The starting design is a 120-residue nanobody that lies with its CDR3 loop, CDR2 loop and nearby framework against a largely helical surface of a GST N-terminal domain-containing protein from Bacillota. All structures and binding effects here are computed, not measured, and may be mistaken.

Target sequence: MFQMVGADWCDKCRKAKRVLQEKGLWEQIEYIDYDTPAGKKLAAQLGAEHIPFFVDQGELVEYVGQILHKLTEANLKKSLGLGGGEVFQ

Starting nanobody: QVQLQESGGGLVQAGGSLRLSCAASGSTSGINYVGWYRQAPGKQRELVAAIFSNGITLYANSVKGRFTISRDNAANTVYLQMNSLKPEDTAVYYCNVIELLGPSDFNDYWGQGTQVTVSS

Modelled complex:
């Protein structure tokens, strides 16, 4: 499960969402509004200093590029079913 | 800013090969991701292959064993070697680049596309 913490007023957050949607990766994201108790709690617990930030099973992932590996791999695994989803290299 | 030039498309018979190139110019030091996508008429654009700055490569199942993505950092160019081509591979192929600008910021660039047509 992947999460993105962001806000509608945040230009970078809207860009990240649009780009992930264009790549068909947004379906794997649980969006959490930073301006809610849940969003603020995650930012504090993980030490996030900016939005957007991503969370992979409770771990902070700060850069869109870093989450792209995880999302792309997971998406290809889903397309192949469970038997074909191993990362090459 | 990054500028992309795709090349290498064309008409080829089934079983043949083509090599696509995506040459990047401008400020390329922040490139983190290069992906090849394709779009056939009436279908959605789909990821074919990707290469990340750490060297990891990923492939769609439909092209595994036939296509190879590679990178020449000196030339700022990413290649897609397409072997054993099938009519089903006919599509416009697009190069996509993600340039990281900072922790929460990036640029997303798309090439103009190059047509690949595989005749039976």
């Amino acid at each position: 499960m992947f999460q993105m913490v962001g806000a509608d007023w945040c230009d970078k957050c809207r860009k990240a969402k649009r780009v992930l949607q264009e790549k068909g990766l947004w379906e794997q994201i649980e969006y959490i509004d930073y301006d809610t108790p849940a969003g603020k709690k995650l930012a504090a617990q993980l030490g996030a200093e900016h939005i957007p930030f991503f969370v992979d099973q409770g771990e902070l992932v700060e850069y869109v590029g870093q989450i792209l590996h995880k999302l792309t791999e997971a998406n290809l695994k889903k397309s192949l079913g469970l038997g074909g989803g191993e990362v090459f290299q | 800013q990054v500028q992309l030039q795709e090349s290498g498309g064309g008409l080829v018979q089934a079983g043949g090969s083509l090599r696509l190139s995506c040459a990047a110019s401008g400020s390329t030091s922040g490139i983190n991701y290069v992906g090849w996508y394709r779009q056939a008429p009436g279908k959605q654009r789909e990821l074919v292959a990707a290469i990340f700055s750490n060297g990891i490569t990923l492939y769609a199942n439909s092209v595994k064993g036939r296509f190879t993505i590679s990178r020449d950092n000196a030339a700022n160019t990413v290649y897609l070697q397409m072997n054993s081509l099938k009519p089903e591979d006919t599509a416009v192929y697009y190069c996509n680049v993600i340039e990281l600008l900072g922790p929460s910021d990036f640029n997303d660039y798309w090439g103009q596309g190059t047509q690949v047509t595989v005749s039976s």

Numbering is sequential along each chain. In CDR3, Asp105 forms a salt bridge with target Lys15, Asp108 and Asn96 engage target Lys23, and Phe106 rests against target Ala16, Val19 and Val64. The binder's Tyr33, Phe52 and Leu58 line the target helix from Leu68 to Leu76. Each round mutates the binder and compares it with the reference, the best design so far.

Round 1 tests Asp105Lys/Asp108Met, and the prediction is a large loss. No reliable pose emerges. The CDR3 aspartates pair with target Lys15 and Lys23 in the reference, so removing both negative charges and adding a positive one probably leaves these lysines poorly matched.

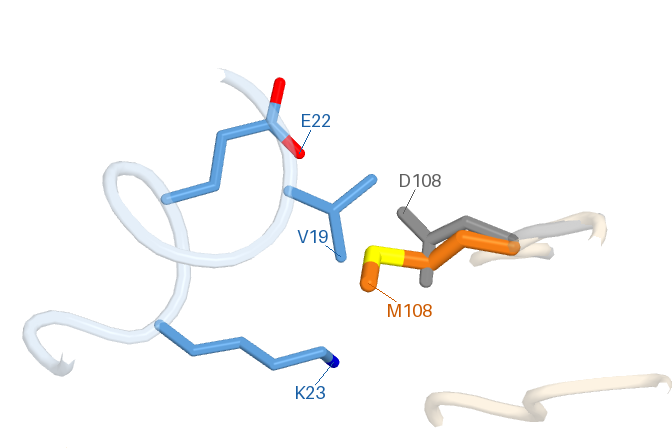
Asp108Met overlaid on the earlier pose near target Val19, Glu22 and Lys23, with the old side chain gray, the new one orange and the target blue. These views use one predicted model apiece and draw its polar contacts as dashes; the text goes by what most predictions agree on, which may be fewer bonds.

In round 2, Asn96Tyr/Phe106Gly is a probable severe impairment, and the binder cannot be placed with confidence. Glycine removes the ring that covers target Ala16, Val19 and Val64, while tyrosine replaces the compact amide that hydrogen-bonds to target Lys23. Either change could be responsible.

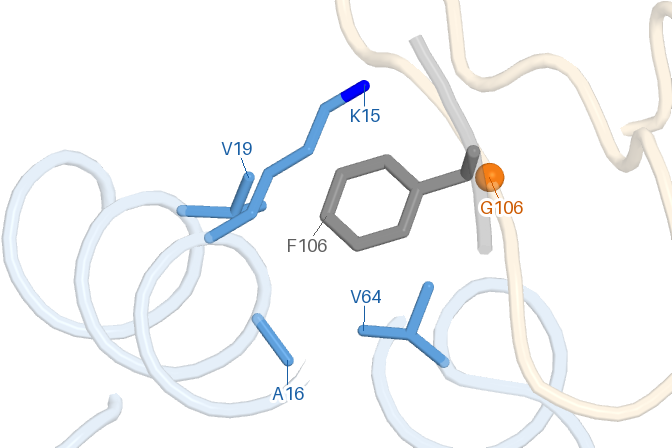
Phe106Gly with target Lys15, Ala16, Val19 and Val64.

The Asn32Ser/Gly102Ser variant of round 3 gains predicted affinity. Neither site explains this directly: CDR1 position 32 loses a faint contact with target Gly65, and CDR3 position 102 still only grazes target Tyr63. Elsewhere, binder Leu100 reaches that tyrosine, and binder Ser104 trades its hydrogen bond to the target Pro52 backbone for one to target Lys12, suggesting that the loop resettles. Both mutations enter the reference.

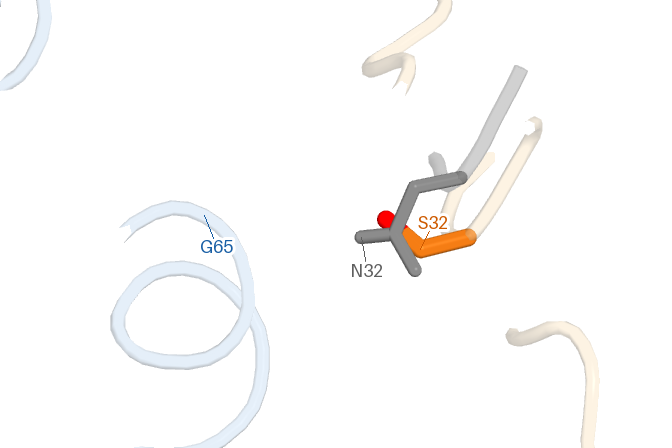
Asn32Ser beside target Gly65.

Round 4, Phe52Tyr/Pro103Gly, brings a steep predicted decline, with no dependable pose. In the reference, CDR2 Phe52 contacts target His69, while CDR3 Pro103 lies against target His50 and Tyr63 and shares a backbone hydrogen bond with target Val64. Glycine may loosen the loop without supplying a replacement contact.

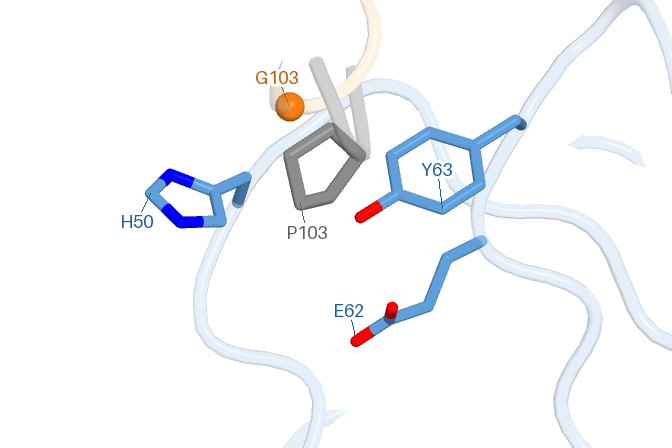
Pro103Gly with target His50, Glu62 and Tyr63.

Given Ile56Phe/Asn107Asp in round 5, binding is expected to diminish. CDR2 position 56, previously without a stable contact, now meets target His69, and CDR3 position 107 turns a marginal contact with target Lys15 into a salt bridge. These apparently favorable additions do not account for the decline.

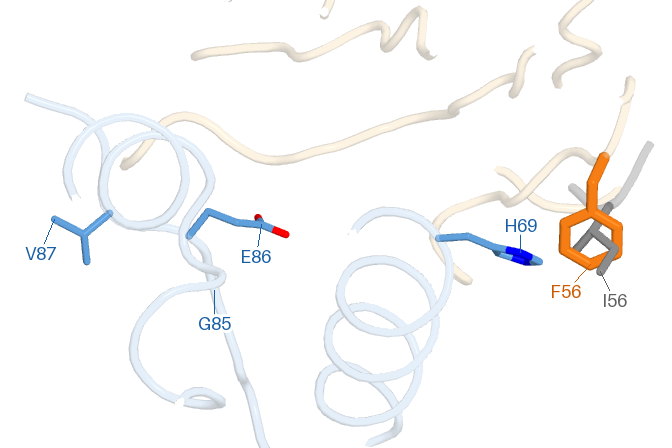
Ile56Phe near target His69 and Gly85 to Val87.

For Leu58Val/Ser102Tyr in round 6, the computed verdict is a large loss. The shorter CDR2 valine keeps target Leu76 but gives up Thr72 and Glu73, and the new tyrosine finds no lasting partner. The pose shifts, and binder Pro103 and Ser104 lose their hydrogen bonds to target Val64 and Lys12, which may add to the cost.

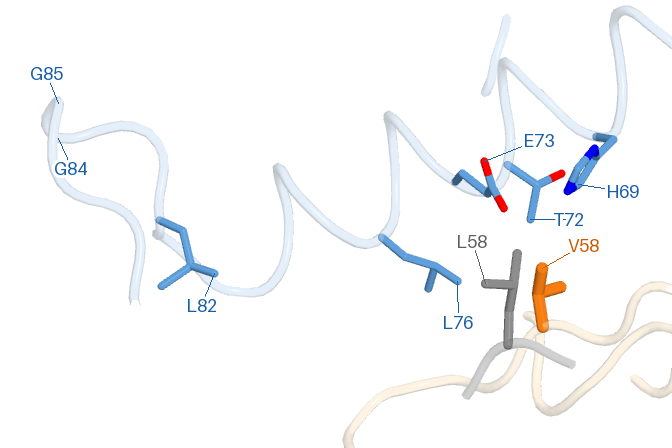
Leu58Val with target Thr72, Glu73 and Leu76.

Round 7 introduces Asn96Leu/Asp105Tyr, a probable major impairment. The pose becomes uncertain. Leucine cannot reproduce the hydrogen bond to target Lys23, and tyrosine cannot form the salt bridge to target Lys15. As in round 1, the lysines appear to need their polar partners.

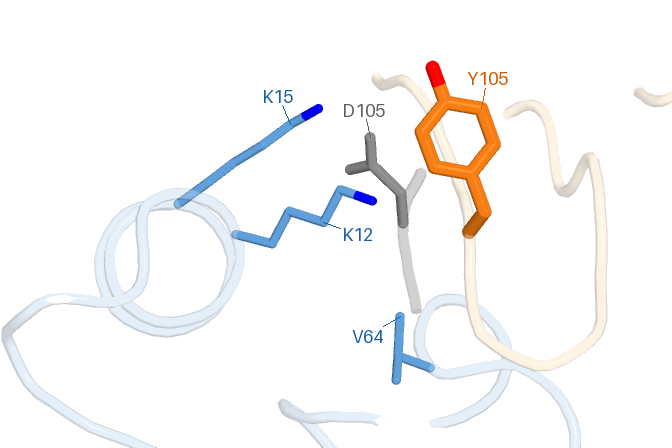
Asp105Tyr overlaid on the earlier pose near target Lys12, Lys15 and Val64.

The round 8 variant, Phe106Pro/Asp108Gly, loses much of its predicted affinity and has no trustworthy pose. Proline cannot cover the hydrophobic patch around target Val19 as phenylalanine does, and it constrains a backbone that hydrogen-bonds to target Lys15. Glycine also removes the charge facing target Lys23, so the costs cannot be separated.

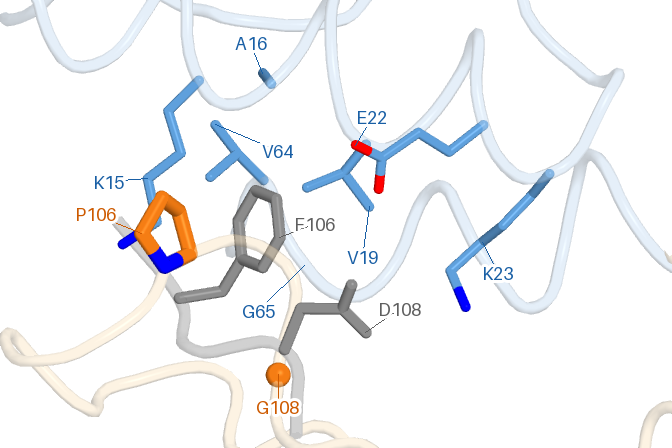
Phe106Pro/Asp108Gly overlaid on the earlier pose near target Lys15, Val19, Lys23 and Val64.

In round 9, Phe52Tyr/Ile98Arg falls far below the reference in predicted binding, again without a settled pose. CDR3 Ile98 normally rests on target Leu68. Arginine would bring a positive charge to this hydrophobic spot near target Lys23, a plausible mismatch, although the hydroxyl added at binder position 52 may contribute.

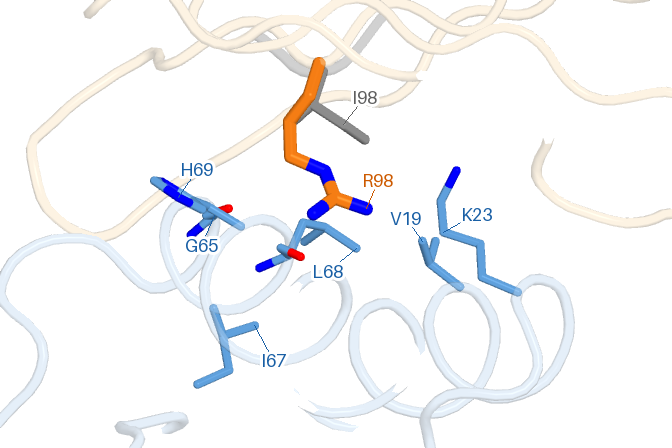
Ile98Arg overlaid on the earlier pose near target Lys23, Gly65 and Leu68.

With Ile98Leu/Ser104Pro in round 10, weaker binding is expected. Leucine only brushes target Gly65 and Leu68, where isoleucine sits firmly on the latter. Proline contacts target His50 and Pro52 but lacks the serine's hydrogen bond to target Lys12. The binder shifts and loses the bridge from its Asp105 to target Lys15, possibly because the stiffer loop fits less well.

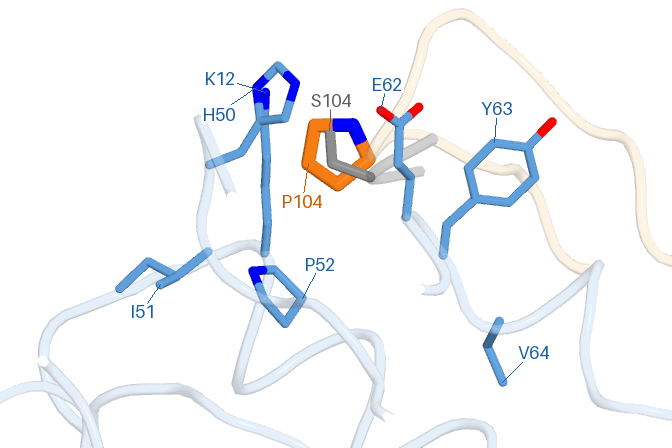
Ser104Pro with target Lys12, His50 and Pro52.

Round 11 tests Thr57Tyr/Ser104Ile, and the predicted verdict is neutral. Previously unengaged, CDR2 position 57 now contacts target Phe88 and pairs backbones with it. Isoleucine drops the hydrogen bond to target Lys12 but adds contact with target Pro52, and binder Asp105 gains a bridge to that lysine. Gains and losses may cancel, and the round 3 design remains the reference.

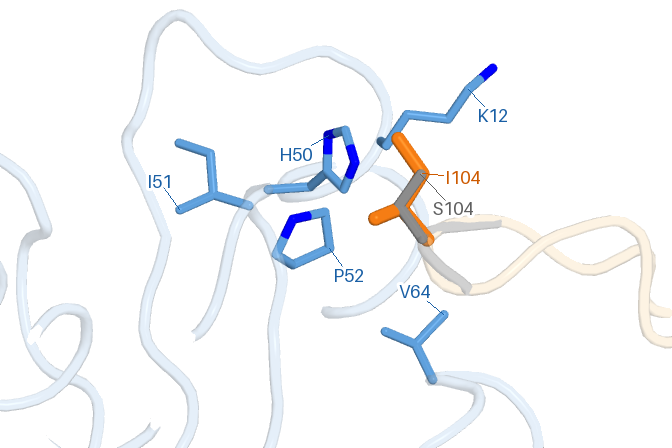
Ser104Ile with target Lys12, His50 and Pro52.

In round 12, Gly55Pro/Phe106Trp/Asn107Thr is a probable severe impairment, leaving no convincing pose. Binder positions 55 and 107 have little or no target contact, whereas Phe106 is well embedded. Tryptophan may be too large for the site between target Ala16, Val19 and Val64, though proline could also distort CDR2.

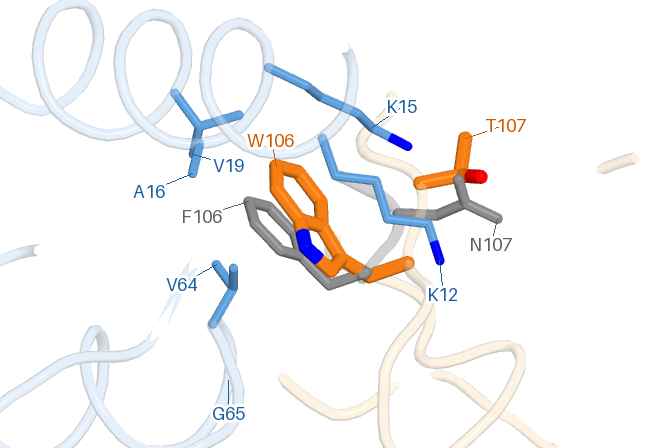
Phe106Trp/Asn107Thr with target Lys15, Ala16, Val19 and Val64.

The Phe52Tyr/Leu100Asp/Pro103Gly variant of round 13 gains greatly in predicted affinity. Asp100 keeps the leucine's contact with target Tyr63 and adds hydrogen bonds to the backbone of target Val64 and Gly65. These residues begin a helix, where exposed amide groups suit a carboxylate. In the shifted pose, binder Tyr52 extends from target His69 to Gly65 and Gln66, and binder Gly103 trades the proline's contacts for a backbone hydrogen bond to target Lys12.

Only Leu100Asp separates this variant from round 4, so it is decisive in this background, although it is untested alone. All three mutations are carried forward.

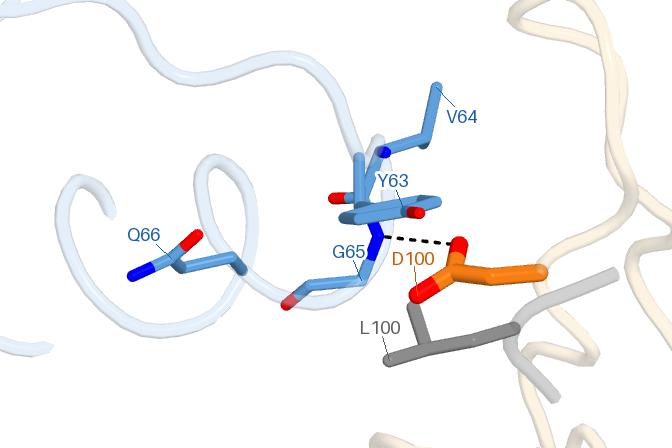
Leu100Asp with target Tyr63, Val64, Gly65 and Gln66.

Round 14, Ile56Ser/Ser104Gly, gives a predicted improvement over that reference. Ser56 keeps contact with target His69, and its hydrogen bond there now comes from the side chain instead of the backbone. Gly104 gives up the serine's hydrogen bond to the target Pro52 backbone and only skims the surface. The hydroxyl or a more relaxed CDR3 could explain the gain, and both mutations are retained.

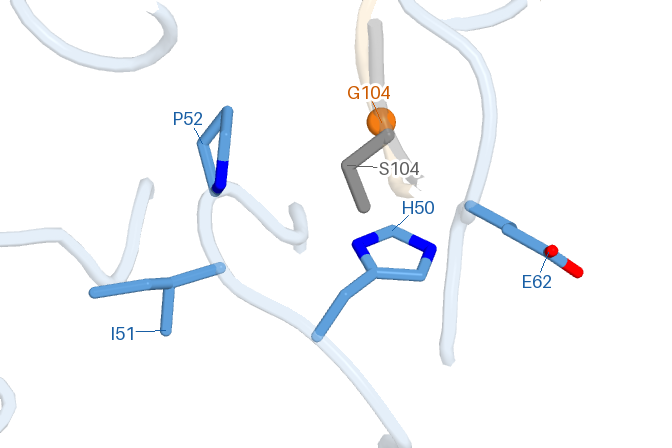
Ser104Gly with target His50, Ile51, Pro52 and Glu62.

Given Thr57Ile/Leu58Phe/Leu101Gln in round 15, binding is expected to diminish sharply. Ile57 pairs backbones with target Phe88, and Phe58 keeps target Thr72 but exchanges His69 and Glu73 for Leu76 and Val87. CDR3 position 101 remains peripheral. Binder Tyr33 loses target Gly65 and His69, suggesting that contacts with the target's tail come at the expense of the helix.

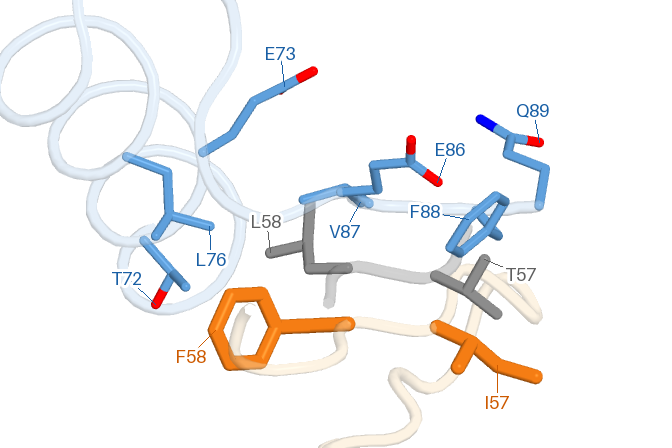
Thr57Ile/Leu58Phe with target Thr72, Leu76, Val87 and Phe88.

For Ser32Asn/Ser56Tyr/Ile98Met in round 16, the prediction is a large loss. Position 32 still only brushes target Gly65. Tyr56 stays against target His69 but hydrogen-bonds to target Glu73 instead, while Met98 keeps target Leu68 and loses Gly65. The pose moves and binder Tyr33 again leaves target Gly65 and His69, perhaps displaced by the bulkier CDR2.

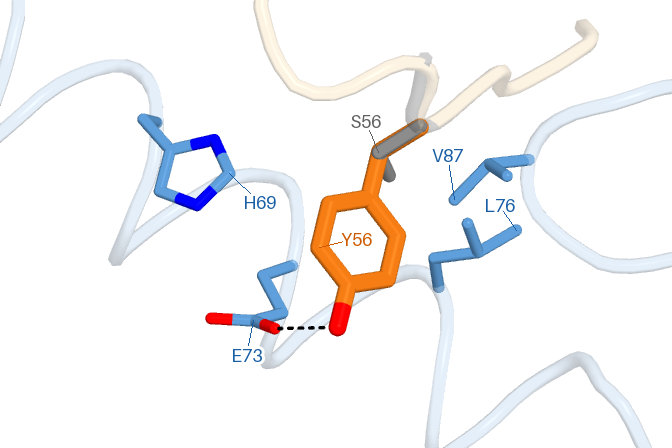
Ser56Tyr, with the old binder overlaid on the new pose, near target His69 and Glu73.

The best design is that of round 14, which carries Asn32Ser/Phe52Tyr/Ile56Ser/Leu100Asp/Gly102Ser/Pro103Gly/Ser104Gly. Its modelled interface is confident, and it is predicted to bind far better than the start.

Final nanobody: QVQLQESGGGLVQAGGSLRLSCAASGSTSGISYVGWYRQAPGKQRELVAAIYSNGSTLYANSVKGRFTISRDNAANTVYLQMNSLKPEDTAVYYCNVIEDLSGGDFNDYWGQGTQVTVSS

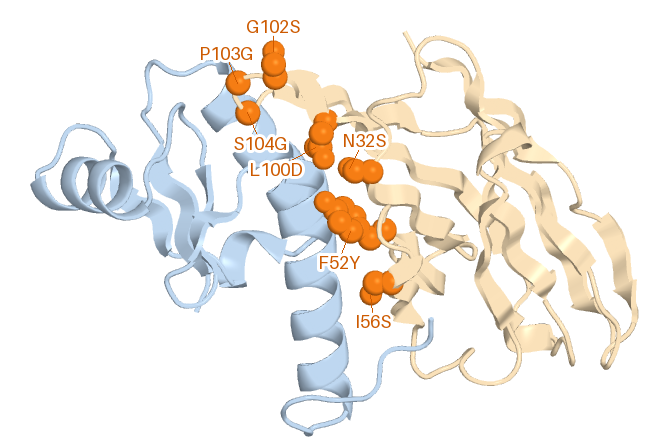
The final complex, with the target pale blue, the binder pale orange and side chains differing from the start as orange spheres.

The predictions favor a binder that matches the target's lysines and fits closely along the helix beginning at Val64, though most preferences are inferred from combined mutations. Binder Asp105 supplies negative charge for target Lys15, Asp108 and Asn96 partner target Lys23, and Phe106 covers the hydrophobic patch around target Val19. Asp100 caps the helix, accompanied by flexible glycines at binder positions 103 and 104. Along that helix, the favored binder residues are aromatic Tyr33 and Tyr52, branched Ile98 at target Leu68, small polar Ser56 at target His69, and Leu58 at target Thr72 and Glu73.

The same predictions argue against removing the lysines' partners, resizing binder Phe106 or Leu58, replacing Ile98, or putting an aromatic ring at position 56. Added contacts with the target's tail bring no predicted benefit in the variants tested.